The target was an HPt domain-containing protein from Shewanella.

Target sequence: MKNSPQILNPKIMRDLIGNDPTLIAQFKQDFVNQARSSLRELATHYNNREFKGLKQGAHFLKTSAKAIGAEEVTDKLQQLEFAAIEQDMAQCKQLIIQLKNALQSLIEVINS

Starting minibinder sequence: LEKLVKQTLALARKHVPGVNSPFVAILARALVRYFALGSEAALKTVESILDDKEDKEEFEKIKEIVRRVVAEN

Folding the sequences together gives this model.
Amino acid sequence: MKNSPQILNPKIMRDLIGNDPTLIAQFKQDFVNQARSSLRELATHYNNREFKGLKQGAHFLKTSAKAIGAEEVTDKLQQLEFAAIEQDMAQCKQLIIQLKNALQSLIEVINS
Amino acid sequence: LEKLVKQTLALARKHVPGVNSPFVAILARALVRYFALGSEAALKTVESILDDKEDKEEFEKIKEIVRRVVAEN
């Protein structure tokens, strides 16, 4: 059994900004909104074979994902960043799909 | 502390390109907690998030902005 990335690790935001539930909820929702926009941009970059855009877009969202403690989303974004550097079209496609699924799981946890 | 965070974000948006993400807002708050309240956990957690040279360079710019804002208030 290995240590798996958490869907949402609550310690990260508590360490960064303290235990303010209203503020934490605001940042979680801000991230969800950013992530939806980023996912559309990543899909566009993929469709246009713009690997630099994929790399930069994945890195940009990854930093935000780390900050809210979204470890599963972070893991997929890190892999996507690497796949974009390698210009691996098939892997980029699969990782965008996996990213969508990870975001769905995150949204369900945030809304529960 | 909200006044310090707002001052920091206003200056960061002016002087550091690309600082309009949720990460930058969280970063500013964490650094205000470090400089104003002494929260070592906030600083360590920010540092654990940064993983390349460009992120670290932008971090140092924002860190200096926060240090100055806190020192002046």

Every structure and binding outcome described here was predicted by computation rather than measured.

## Mutant 1

The binder received p.Ala25Tyr, p.Arg29Asn and p.Ser39Thr. In helix 2, Ala25 had touched target Phe27, and Arg29 target Ile17, Leu23 and Phe27; loop residue Ser39 had no steady partner. Of the two designs, the parent (the best so far, here the start) was by far the better predicted binder. The mutant could not be placed reliably on the target. Tyrosine may have crowded target Phe27, but no mutation could be singled out.

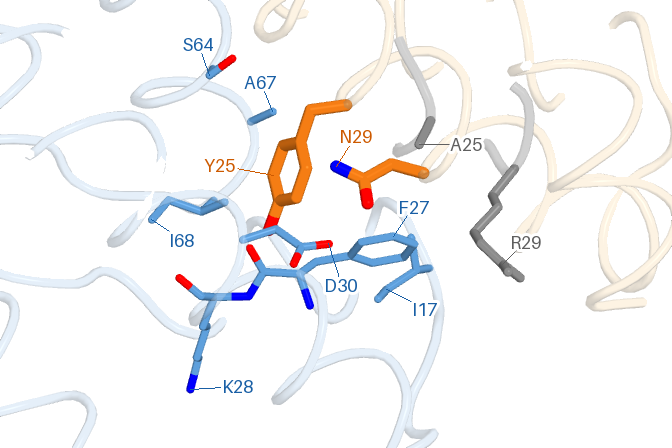
Mutations p.Arg29Asn and p.Ala25Tyr, with old side chains gray, new ones orange, and target residues, including Ile17 and Phe27, blue. The close-ups each come from a single predicted structure, whose polar contacts are dashed; the text follows the consensus of the predictions, so the two can differ.

## Mutant 2

Mutation p.Arg33Gln replaced a helix 2 arginine that hydrogen-bonded to the target's Leu16 backbone and touched its Ile17. Predicted affinity weakened, and the parent stayed. Glutamine bonded to the Ile17 backbone instead, suggesting that arginine's reach and charge better suited this site.

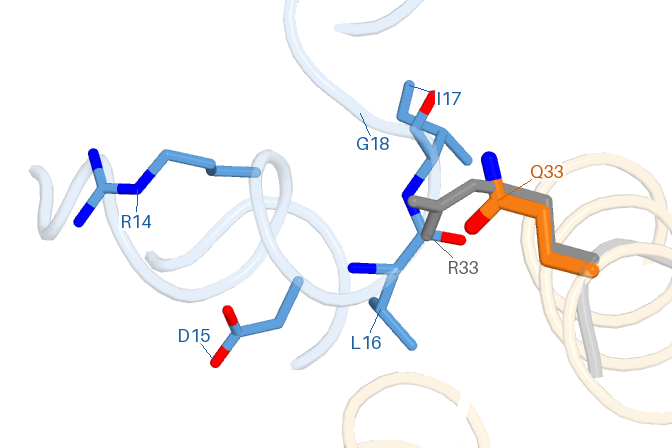
Mutation p.Arg33Gln beside target Leu16 and Ile17.

## Mutant 3

Mutation p.Gly18Phe enlarged a loop residue that grazed target Phe60. It likely left complex formation unaffected and was dropped. The new ring rested against Phe60, perhaps too peripherally to matter.

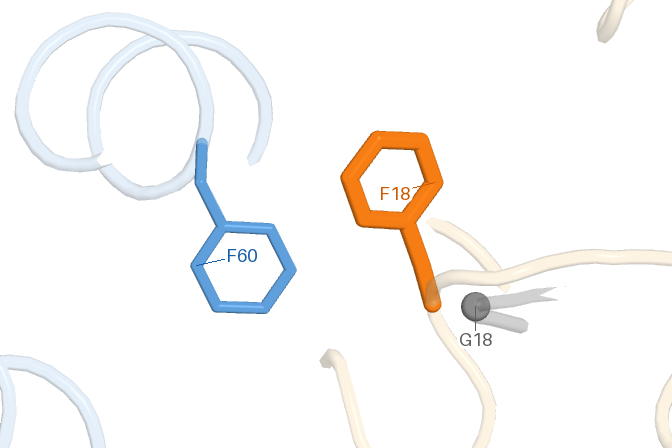
Mutation p.Gly18Phe beside target Phe60.

## Mutant 4

This mutant combined p.Phe23Leu, p.Ile26Gly and p.Asp51Tyr. In helix 2, Phe23 had contacted target Thr63, Ser64 and Ala67, and Ile26 target Leu16, Phe27 and Ala67. Loop residue Asp51 had formed salt bridges with target Lys62 and Lys66. The parent remained much the better predicted binder. Leu23 kept only target Thr63, Gly26 and Tyr51 made glancing contacts, and neighbors slipped from target Phe27 and Leu16. A hydrophobic cavity left by glycine plausibly contributed, though it was not tested alone.

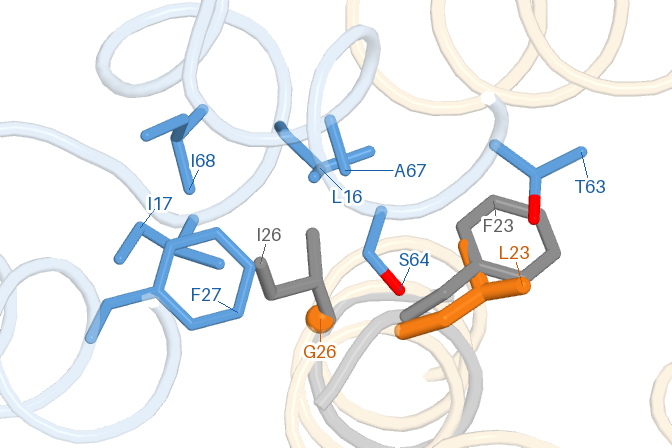
Mutations p.Ile26Gly and p.Phe23Leu with target Leu16, Phe27, Thr63 and Ala67.

## Mutant 5

Here p.Phe23Tyr and p.Asp51Pro revisited those sites, alongside p.Ile49Leu in helix 3, where isoleucine had touched target Leu16, Lys66 and Ala67. Predicted affinity stayed about the same, so the parent was kept. Tyr23 lost target Ala67 but made a backbone hydrogen bond with target Ser64, Leu49 lost target Leu16, and Pro51 merely leaned on target Lys66. Similar-sized replacements at 23 and 49 may have preserved enough packing.

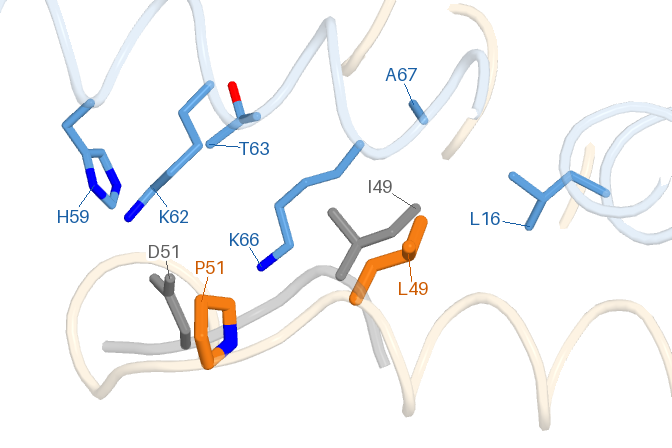
Mutations p.Ile49Leu and p.Asp51Pro with target Leu16, Lys62, Lys66 and Ala67.

## Mutant 6

Mutation p.Asp51Glu lengthened the acid paired with target Lys62 and Lys66. It likely made little difference to complex formation and was set aside. Glutamate held no steady contact, so the salt bridges seemed dispensable here, as charge pairs competing with water often are.

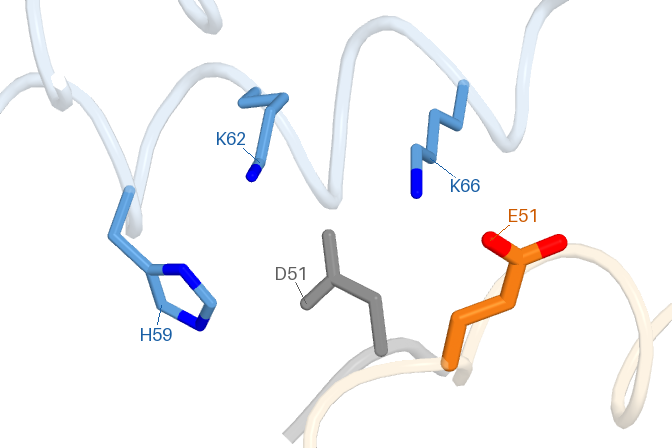
Mutation p.Asp51Glu with target His59, Lys62 and Lys66.

## Mutant 7

Mutation p.Thr45Met replaced a helix 3 threonine lying against target Asp15 and Leu16. Of the two designs, the mutant was the better predicted binder, and it became the parent. Methionine kept those contacts and reached target Ile12, while binder Ile26 gained target Ile17. The longer, flexible side chain probably covered this hydrophobic patch more fully.

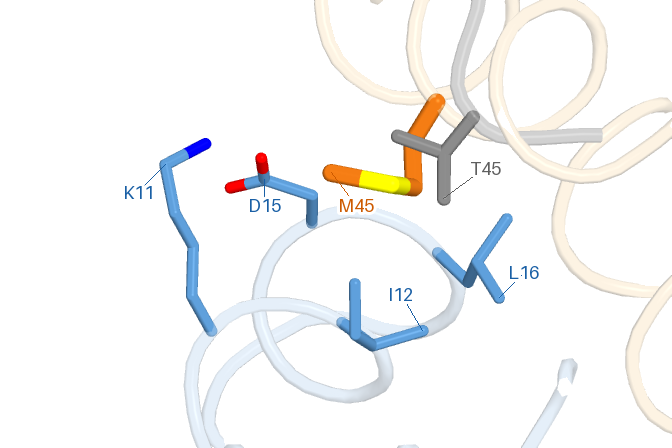
Mutation p.Thr45Met beside target Ile12, Asp15 and Leu16.

## Mutant 8

Mutation p.Pro22Val altered a residue early in helix 2 that now touched target Asp30, Phe31 and Ser64. Predicted affinity improved, and valine was carried forward. It exchanged target Phe31 for Gln34, while binder Asn20 gained hydrogen bonds to target Gln34 and the Phe60 backbone. Removing the rigid proline may have let the preceding loop settle against the target.

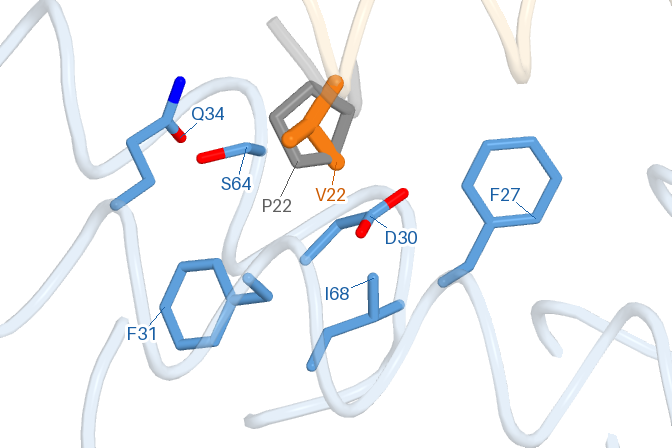
Mutation p.Pro22Val among target Asp30, Phe31, Gln34 and Ser64.

## Mutant 9

Mutation p.Ser21Pro changed the neighboring serine, which only brushed target Gln34. Complex formation was likely unaffected, and the parent stayed. Proline just skimmed target Gln34 and Phe60, consistent with a position at the interface's edge.

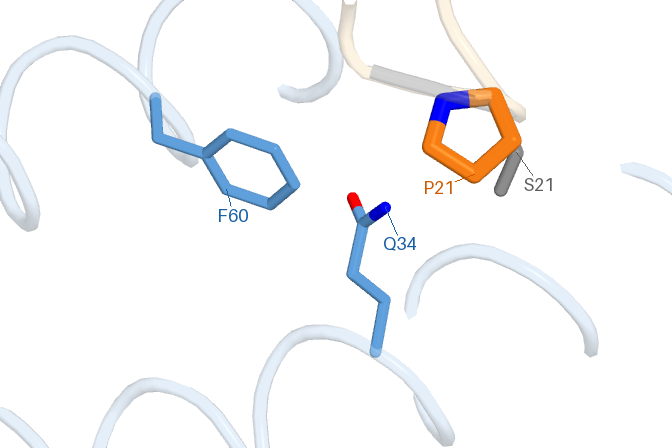
Mutation p.Ser21Pro near target Gln34 and Phe60.

## Mutant 10

Mutation p.Asp51Glu recurred in the updated parent, whose aspartate still paired with target Lys62 and Lys66. Neither design was the better predicted binder, and aspartate remained. This time glutamate kept the salt bridges, apparently adding little with its extra length.

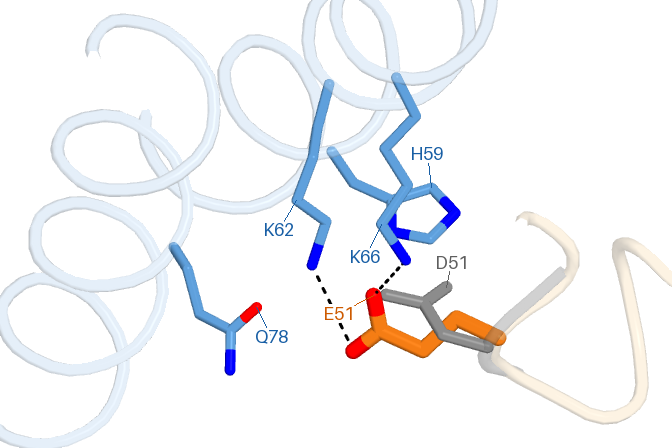
Mutation p.Asp51Glu with target His59, Lys62, Lys66 and Gln78.

## Mutant 11

This mutant joined p.Asp51Glu, at the lysine-facing site, with p.Asp52Thr and p.Val66Ala. Loop residue Asp52 had hydrogen-bonded to target His59; Val66, in binder helix 4, had no steady target contact. Predicted affinity rose, and all three mutations were carried forward.

Glu51 kept the salt bridges and lay against target His59, despite approaching the like-charged target Glu81. Thr52 only grazed His59, Ala66 stayed clear of the target, and binder Phe23 and Ala42 gained target Ala67 and Leu16, respectively. Since glutamate alone had been neutral, the gain presumably required at least one accompanying mutation.

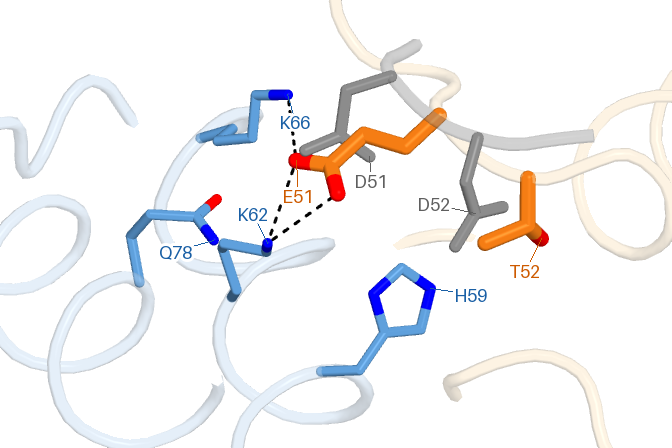
Mutations p.Asp51Glu and p.Asp52Thr beside target His59, Lys62 and Lys66.

## Mutant 12

Next came p.Asn20Gln, p.Ala25Phe and p.Val46Ile. Asn20 had hydrogen-bonded to target Gln34, Ser64 and the Phe60 backbone, Ala25 had touched target Phe27, and Val46, in helix 3, target Leu16. Together the mutations were predicted to strongly disfavor complex formation, and they were discarded. Gln20 lost the hydrogen bonds, Phe25 still met target Phe27, and Ile46 scarcely reached target Leu16. The larger side chains may have shifted a close fit, though their shares were unresolved.

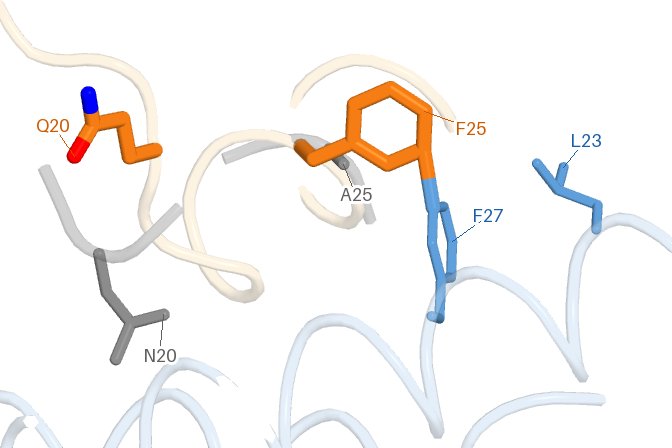
Mutations p.Asn20Gln and p.Ala25Phe with target Leu23 and Phe27, the old binder overlaid on the new pose.

## Mutant 13

Mutation p.Arg29Tyr replaced an arginine lying along target Ile17 and Leu23. Neither design was predicted to bind better, so the parent stood. Tyrosine kept those partners and added target Phe27, suggesting that its ring could stand in for arginine's nonpolar stem.

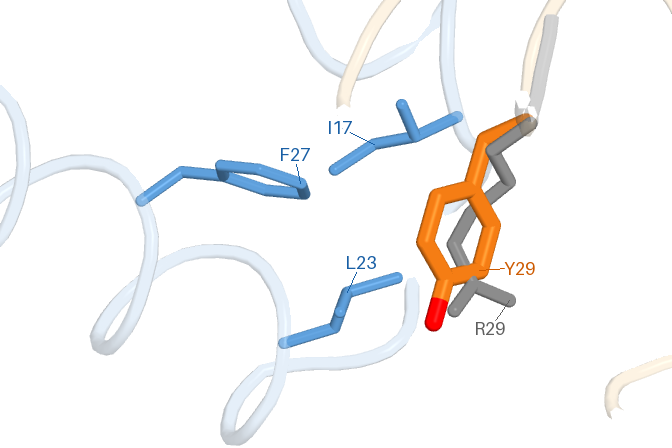
Mutation p.Arg29Tyr beside target Ile17, Leu23 and Phe27.

## Mutant 14

Mutation p.Ser39Asn changed a loop residue in faint contact with target Asp15. Predicted affinity was essentially unchanged, and serine stayed. Asparagine was similarly detached, which probably explained the small effect.

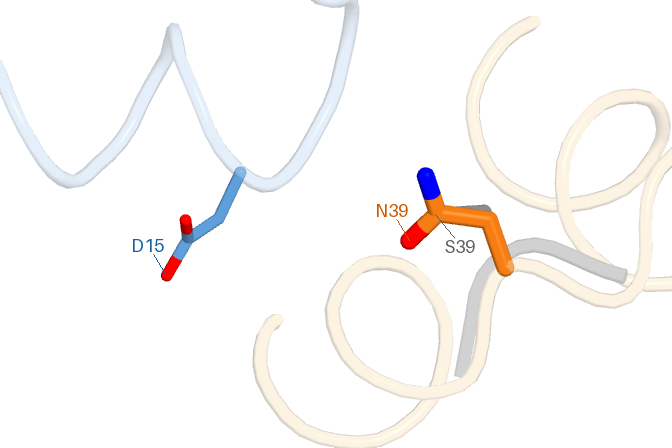
Mutation p.Ser39Asn near target Asp15.

## Mutant 15

This mutant carried p.Phe23Thr, p.Arg33Tyr and p.Ile49Gln. Phe23 had covered target Thr63 and Ala67, Arg33 had bonded to the backbone of target Asp15 and Leu16, and Ile49 had rested on target Lys66 and Ala67. The combination likely disfavored complex formation and was dropped. Thr23 hydrogen-bonded to target Thr63 and Ser64, but Tyr33 lost arginine's bonds and Gln49 kept only a backbone bond with target Lys66. The new polar contacts apparently could not repay the combined losses.

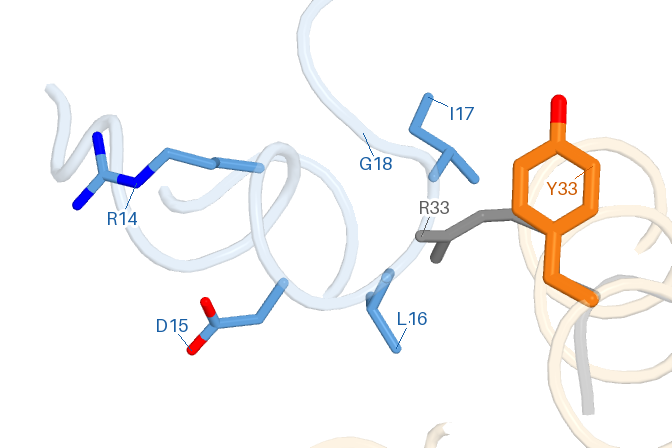
Mutation p.Arg33Tyr beside target Asp15, Leu16 and Ile17.

## Mutant 16

Mutation p.Arg33Met changed only that backbone-binding arginine. Of the two designs, the parent remained the better predicted binder. Methionine touched just target Ile17, and the distant binder Asn20 lost its bonds to target Gln34 and Phe60. Like glutamine and tyrosine, methionine failed to bond to the target's Leu16 backbone, suggesting that length alone was insufficient.

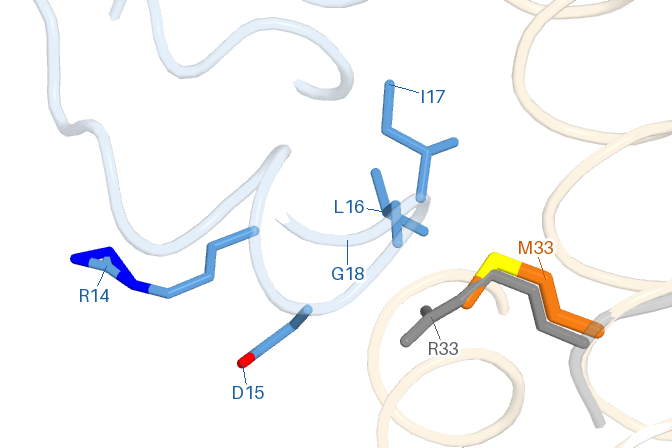
Mutation p.Arg33Met beside target Asp15, Leu16 and Ile17.

## Mutant 17

Mutation p.Asn20Ser shortened the loop residue linking target Gln34, Phe60 and Ser64. Predicted affinity fell, and asparagine stayed. Serine still touched Phe60 but hydrogen-bonded only to Ser64. With glutamine also missing the network, asparagine's length seemed the closest match.

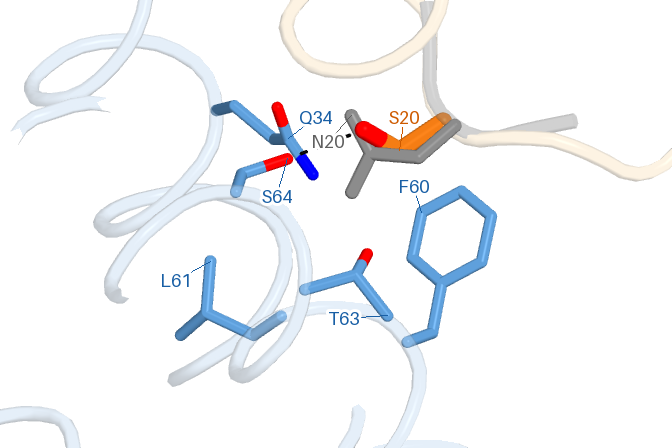
Mutation p.Asn20Ser among target Gln34, Phe60 and Ser64.

## What the predictions favored

The best design was mutant 11, carrying p.Pro22Val, p.Thr45Met, p.Asp51Glu, p.Asp52Thr and p.Val66Ala. It was predicted to bind far better than the start.

Final sequence: LEKLVKQTLALARKHVPGVNSVFVAILARALVRYFALGSEAALKMVESILETKEDKEEFEKIKEIARRVVAEN

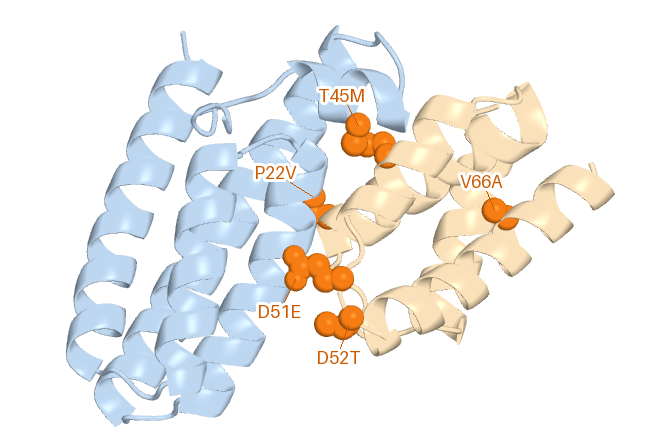
The final complex, with the target pale blue, the binder pale orange, and side chains differing from the start as orange spheres.

The predictions favored a hydrophobic face on binder helices 2 and 3. Phe23, Ile26, Val46 and Ile49 together covered target Leu16, Phe27 and Ala67, a long methionine at 45 reached target Ile12, and valine outperformed proline at 22. Around this face, they favored well-placed hydrogen bonds: Arg33 to the backbone of target Asp15 and Leu16, and Asn20 to target Gln34, Phe60 and Ser64. Binder Glu51, facing the target's lysines, was favored only in company with Thr52 and Ala66.

Binder positions 18, 21, 29 and 39 tolerated the single mutations tried, without benefit. The predictions argued against replacing Arg33 or Asn20, and against combinations that stripped nonpolar bulk from 23, 26 or 49 or put an aromatic ring in place of the small Ala25.